# Shaping a nanobody against cingulin

How can a nanobody grip a helical surface crowded with charged side chains? Such groups are comfortable in water, so covering them carries a cost that packing and polar contacts must repay. Here the target is cingulin, possibly just one domain of it.

Target sequence: MADKNEEKRYKLWREIVKIDDKEESLQTLKRQYEQQVIHFHSEIQSIHHRMATLLALSPSSRQVIEQIESDNRTIQRQVNSYVEEELDELGKQTKKARRSFDEAREELISERNRLPWE

Starting nanobody: QVQLVESGGGLVRPGGSLRLSCAASGSTSNIFAMGWYRQAPGKQRELVARITGSGRTNYADSVKGRFTISRDNAKNAVYLQMNSLKPEDTAVYYCNAGLLSVTGDDYWGQGTQVTVSS

Every structure and binding effect below is calculated, not measured. Residues are numbered sequentially along each chain, without an antibody scheme. Each mutant is compared with the parent, the best design so far.

## Isoleucine in place of Asn58

The starting nanobody has no reliable pose, so its CDR2 residue Asn58 has no assignable contacts. Would isoleucine here hurt binding?

Prediction: Yes, it should hurt. The mutant also lacks a reliable pose, leaving no contacts to explain why.

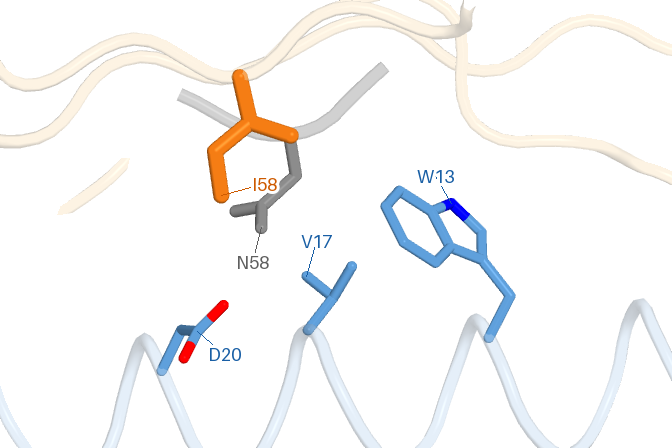
Isoleucine in place of Asn58 near target Trp13, Val17 and Asp20, with the old side chain gray, the new one orange and target residues blue. These views use one predicted model apiece and draw its polar contacts as dashes; the text goes by what most predictions agree on, which may be fewer bonds.

## Asparagine in place of Gly53

Gly53, also in CDR2, likewise has no assignable partner. Does asparagine improve affinity?

Prediction: Yes, computed affinity improves greatly. A credible pose emerges, with Asn53 grazing the target's Glu24. That touch hardly explains the gain; replacing flexible glycine may steady the loop. This mutant becomes the parent.

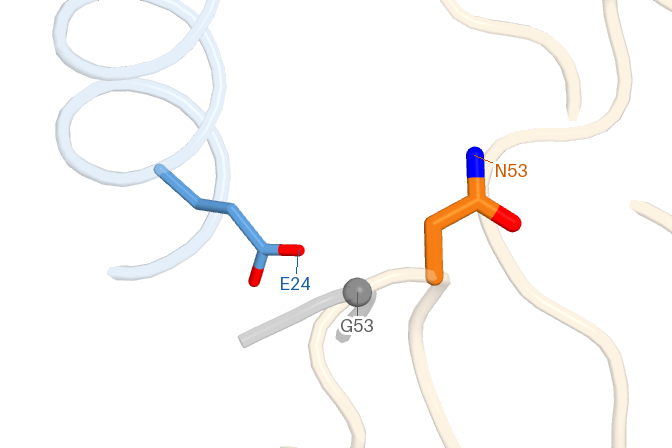
Asparagine in place of Gly53, with target Glu24.

## Lysine in place of Arg56, histidine in place of Tyr59

In CDR2, Arg56 packs against the target's Asp20 and forms salt bridges with Asp21 and Glu24, while Tyr59 brushes its Trp13. Does binding go down with both changes?

Prediction: No, it should go up. Lys56 packs and pairs with Asp20, though near the target's like-charged Arg105, and His59 still brushes Trp13.

The pose shifts. Binder Asn30 gains a hydrogen bond to Gln32, Phe32 meets Ser25, and Leu47 meets Val17, while binder Tyr37 and Ser54 lose packing against Arg14 and Glu24 respectively. The new seating may explain the gain, but neither change can be credited alone. Both carry forward.

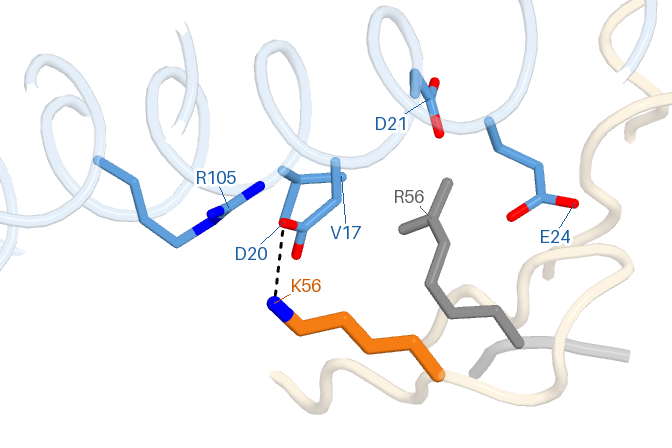
Lysine in place of Arg56, with target Val17, Asp20, Asp21, Glu24 and Arg105.

## Phenylalanine in place of Leu100

Leu100 in CDR3 rests on the target's Ser25, Thr28 and Leu29. Would phenylalanine weaken the hold?

Prediction: Yes, a weaker hold is expected. The ring keeps only Leu29, suggesting that it fits this patch less well than a branched chain. Leucine stays.

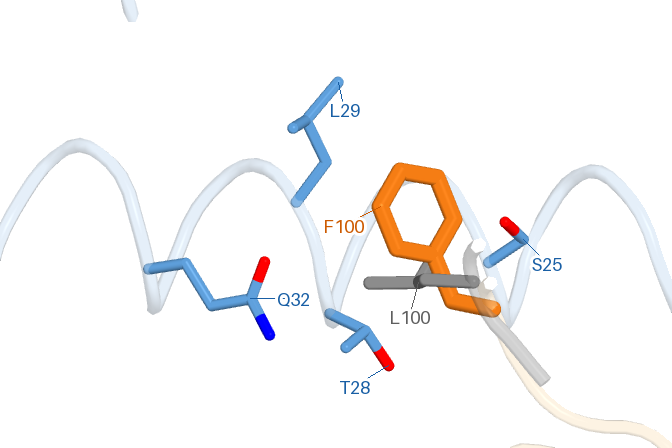
Phenylalanine in place of Leu100, with target Ser25, Thr28, Leu29 and Gln32.

## Isoleucine in place of Phe32

The binder's Phe32, in CDR1, lies against target Asp21, Glu24 and Ser25. Can isoleucine raise affinity?

Prediction: Yes, modelled affinity rises. Ile32 keeps Asp21 and Glu24 but gives up Ser25, so added contact is not the explanation. A smaller side chain may sit more easily beside these acids. This mutant is the new parent.

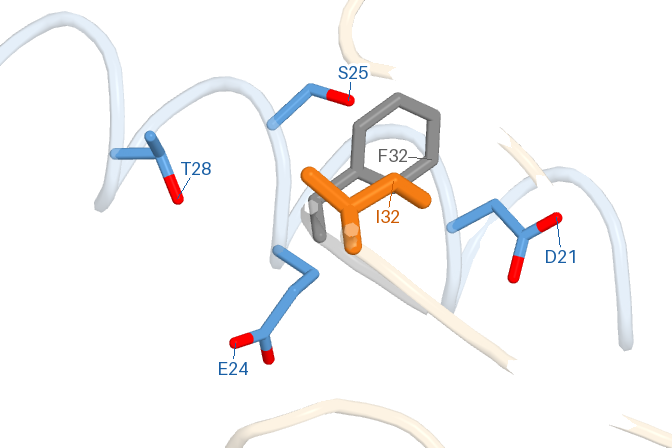
Isoleucine in place of Phe32, with target Asp21, Glu24, Ser25 and Thr28.

## Proline in place of Ser54

Ser54 in CDR2 hydrogen-bonds to the target's Glu24 through both backbone and side chain. Does binding fall with proline?

Prediction: Yes, it is predicted to fall sharply, and no reliable pose remains. Proline lacks a backbone NH and constrains the loop, probably spoiling the approach to Glu24.

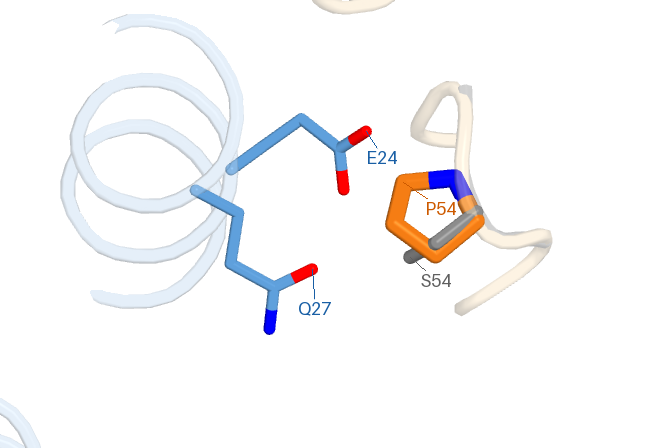
Proline in place of Ser54, laid onto the parent's pose, with target Glu24 and Gln27.

## Glycine in place of Ser54

Would glycine, which removes the hydroxyl that Ser54 offers Glu24, hurt binding?

Prediction: No, likely no real effect. The backbone bond survives, although binder Thr52 also loses its hydrogen bond to Glu24. The backbone seems to matter more than the hydroxyl. The parent keeps serine.

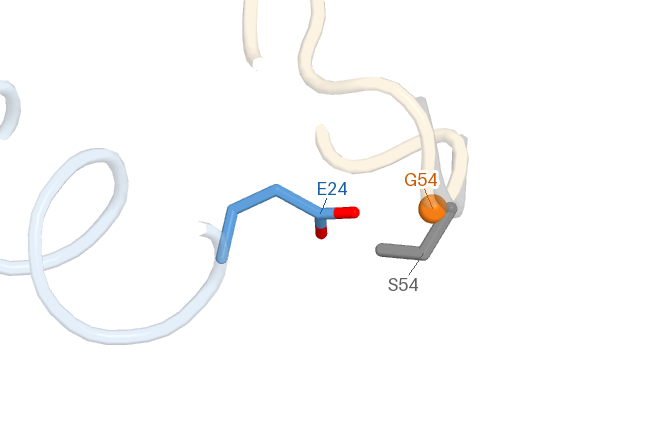
Glycine in place of Ser54, with target Glu24.

## Tyrosine in place of Arg50, glutamine in place of Thr52

In CDR2, Arg50 packs on target Val17 and Asp21 and forms a salt bridge with the latter. Thr52 lies against Asp20 and Glu24, hydrogen-bonding to Glu24. Do these changes improve affinity?

Prediction: No, computed affinity drops steeply, and the pose becomes uncertain. Lost charge pairing or added bulk could be responsible; this mutant cannot separate the changes.

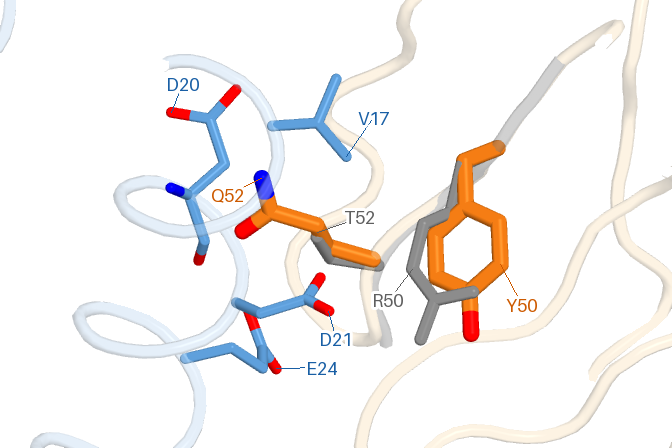
Tyrosine in place of Arg50 and glutamine in place of Thr52, laid onto the parent's pose, with target Val17, Asp20, Asp21 and Glu24.

## Isoleucine in place of Leu100

Does binding decline when isoleucine takes over Leu100's seat on target Ser25, Thr28 and Leu29?

Prediction: No, it should stay level. Isoleucine reaches the same residues, so the patch appears to accept either branched shape. Leucine remains.

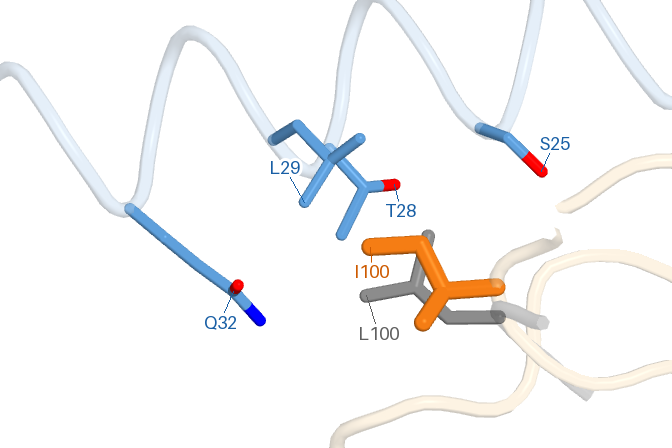
Isoleucine in place of Leu100, with target Ser25, Thr28, Leu29 and Gln32.

## Methionine in place of Arg50

Would methionine alone, where Arg50 meets target Val17 and Asp21, hurt binding?

Prediction: Yes, it is predicted to hurt badly, leaving no dependable pose. Methionine is long and flexible but uncharged, which points to the salt bridge as the missing piece.

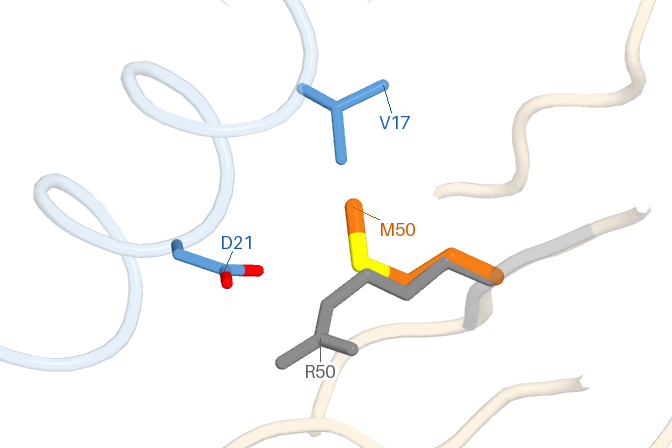
Methionine in place of Arg50, laid onto the parent's pose, with target Val17 and Asp21.

## Arginine in place of Lys56

In the current parent, Lys56 packs against target Asp20 and lies near Arg105. Does restoring arginine improve affinity?

Prediction: No, expected affinity is steady. Arg56 forms salt bridges with Asp20 and Glu23, and binder Ile32 picks up Thr28. Arg105 remains close, and repulsion or the cost of shedding water may offset these gains. Lysine stays.

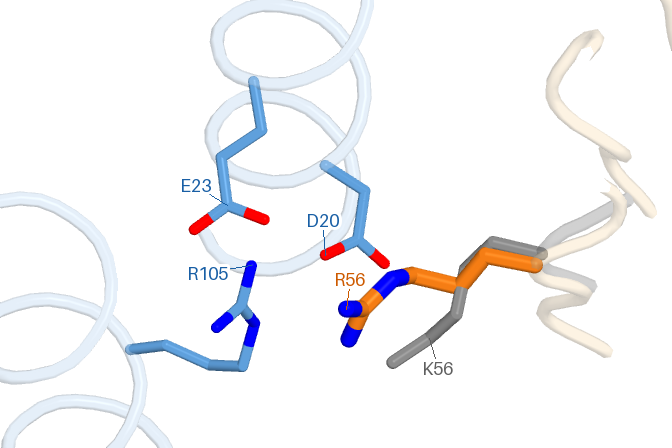
Arginine in place of Lys56, with target Asp20, Glu23 and Arg105.

## Glutamine in place of Arg50

Does binding go down if polar glutamine faces Arg50's partners, Val17 and Asp21?

Prediction: Yes, modelled binding plunges, with no convincing pose. A neutral amide can donate hydrogen bonds, but apparently cannot replace arginine's charge and reach.

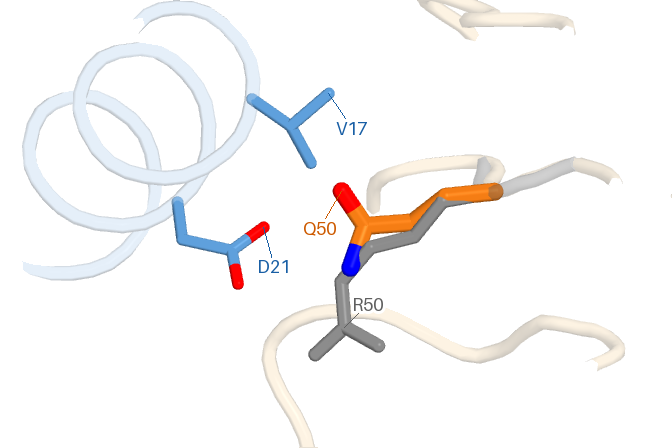
Glutamine in place of Arg50, laid onto the parent's pose, with target Val17 and Asp21.

## Glutamate in place of Ser54

Would glutamate, where Ser54 bonds to the target's Glu24, harm binding?

Prediction: Yes, severe harm is expected, and the pose is no longer reliable. A larger, negative side chain probably crowds or repels Glu24.

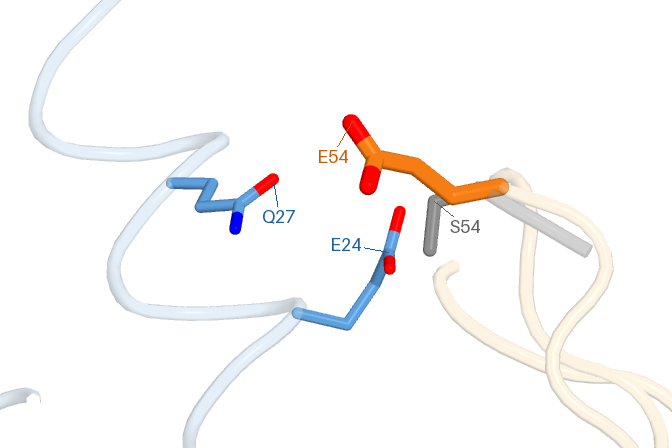
Glutamate in place of Ser54, laid onto the parent's pose, with target Glu24 and Gln27.

## Asparagine in place of Arg50, isoleucine in place of Asn53

Arg50 engages target Val17 and Asp21, while Asn53 now packs against Glu24. Does changing both raise affinity?

Prediction: No, predicted affinity falls greatly, without a trustworthy pose. Given the other mutants, losing Arg50 could be enough, so the effect of Ile53 is unknown.

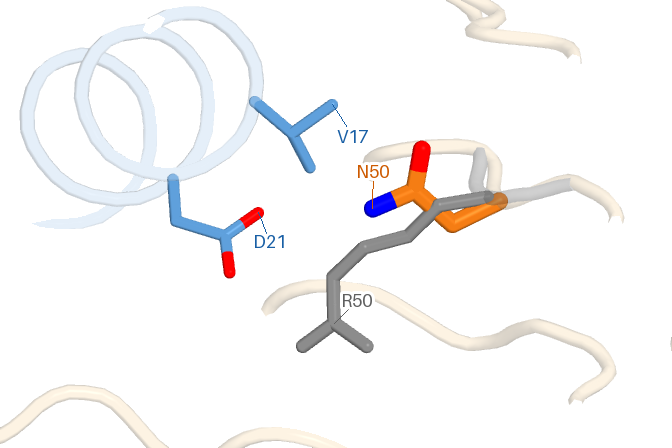
Asparagine in place of Arg50, laid onto the parent's pose, with target Val17 and Asp21.

## Isoleucine in place of Ala33

Ala33 in CDR1 only skims the target's Asp21. Does binding decrease with isoleucine?

Prediction: Yes, it should decrease greatly. Ile33 packs against Asp21, but binder Ile32 loses that contact, Arg50 loses Val17, and Tyr37 loses its hydrogen bond to Arg14. The extra bulk seems to wedge its neighbours away.

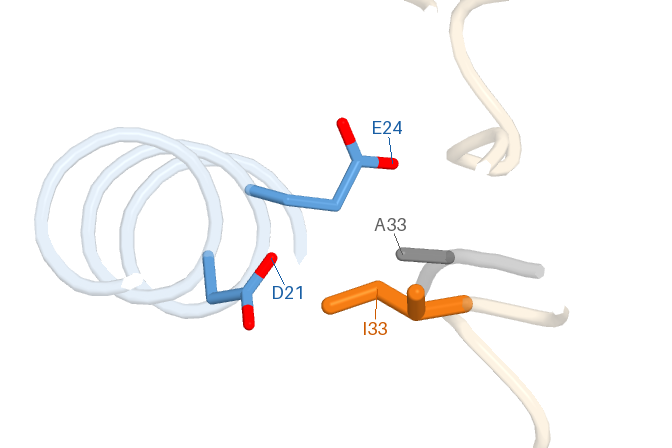
Isoleucine in place of Ala33, with target Asp21 and Glu24.

## Tyrosine in place of His59

His59 makes glancing contact with target Trp13. Would restoring tyrosine hurt?

Prediction: No, binding is likely unaffected. Tyrosine touches Trp13 just as lightly, and binder Tyr37 regains packing against Arg14. Position 59 appears peripheral, and histidine stays.

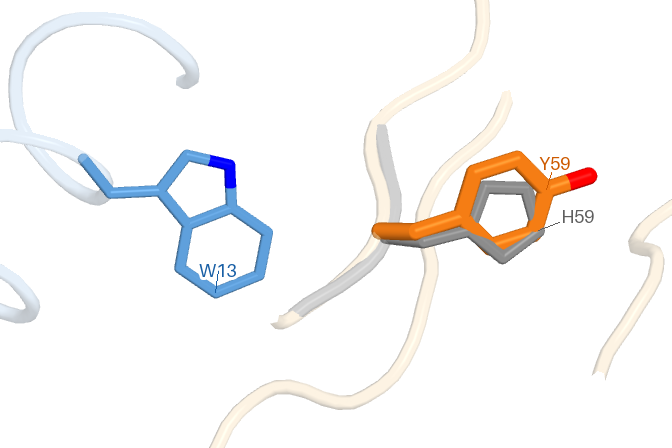
Tyrosine in place of His59, with target Trp13.

## Serine in place of Ala33

Does serine improve affinity where Ala33 skims target Asp21?

Prediction: No, computed affinity holds steady. Ser33 hydrogen-bonds to Asp21, perhaps only repaying the bonds given up to water. Small size seems to be what counts, and alanine remains.

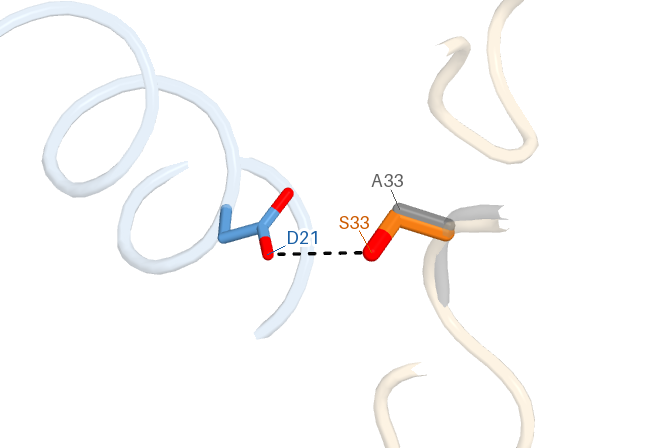
Serine in place of Ala33, with target Asp21.

## What this target wants

The best design carries Ile32, Asn53, Lys56 and His59. It is predicted to bind far better than the starting nanobody, with moderate confidence in its interface.

Final nanobody: QVQLVESGGGLVRPGGSLRLSCAASGSTSNIIAMGWYRQAPGKQRELVARITNSGKTNHADSVKGRFTISRDNAKNAVYLQMNSLKPEDTAVYYCNAGLLSVTGDDYWGQGTQVTVSS

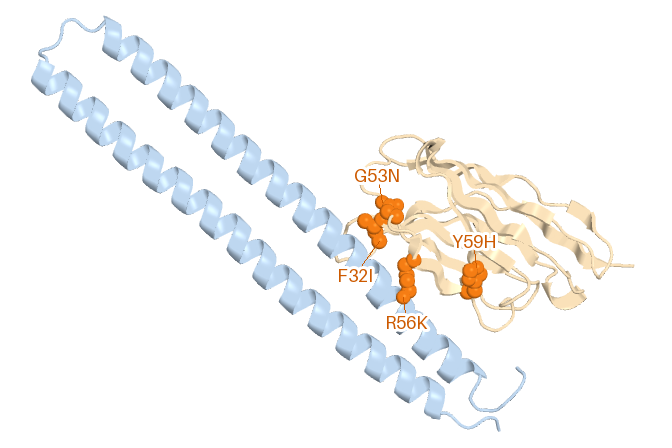
The final complex, with the target pale blue, the binder pale orange and side chains that differ from the start as orange spheres.

The predictions favor a binder centred on the target's acidic Asp20, Asp21 and Glu24. On the binder, they call for Arg50 to pair with Asp21, a small residue at 54 whose backbone can bond to Glu24, and asparagine over glycine at 53. Thr52 and Asn58 add hydrogen bonds, and either lysine or arginine serves at 56. Isoleucine suits 32, alanine or serine suits 33, and leucine or isoleucine at 100 covers the patch around target Leu29.

The framework contributes too, though its positions are untested. Leu47 lies on target Trp13, Arg14 and Val17, Ala60 on Trp13, and Glu46 on Tyr10, while Tyr37 bonds to Arg14 and Asp61 pairs with Arg112.

The predictions disfavor neutral residues at 50, proline or glutamate at 54, bulk at 33, and phenylalanine at 32 or 100. Extra polar contacts alone bring no assured gain.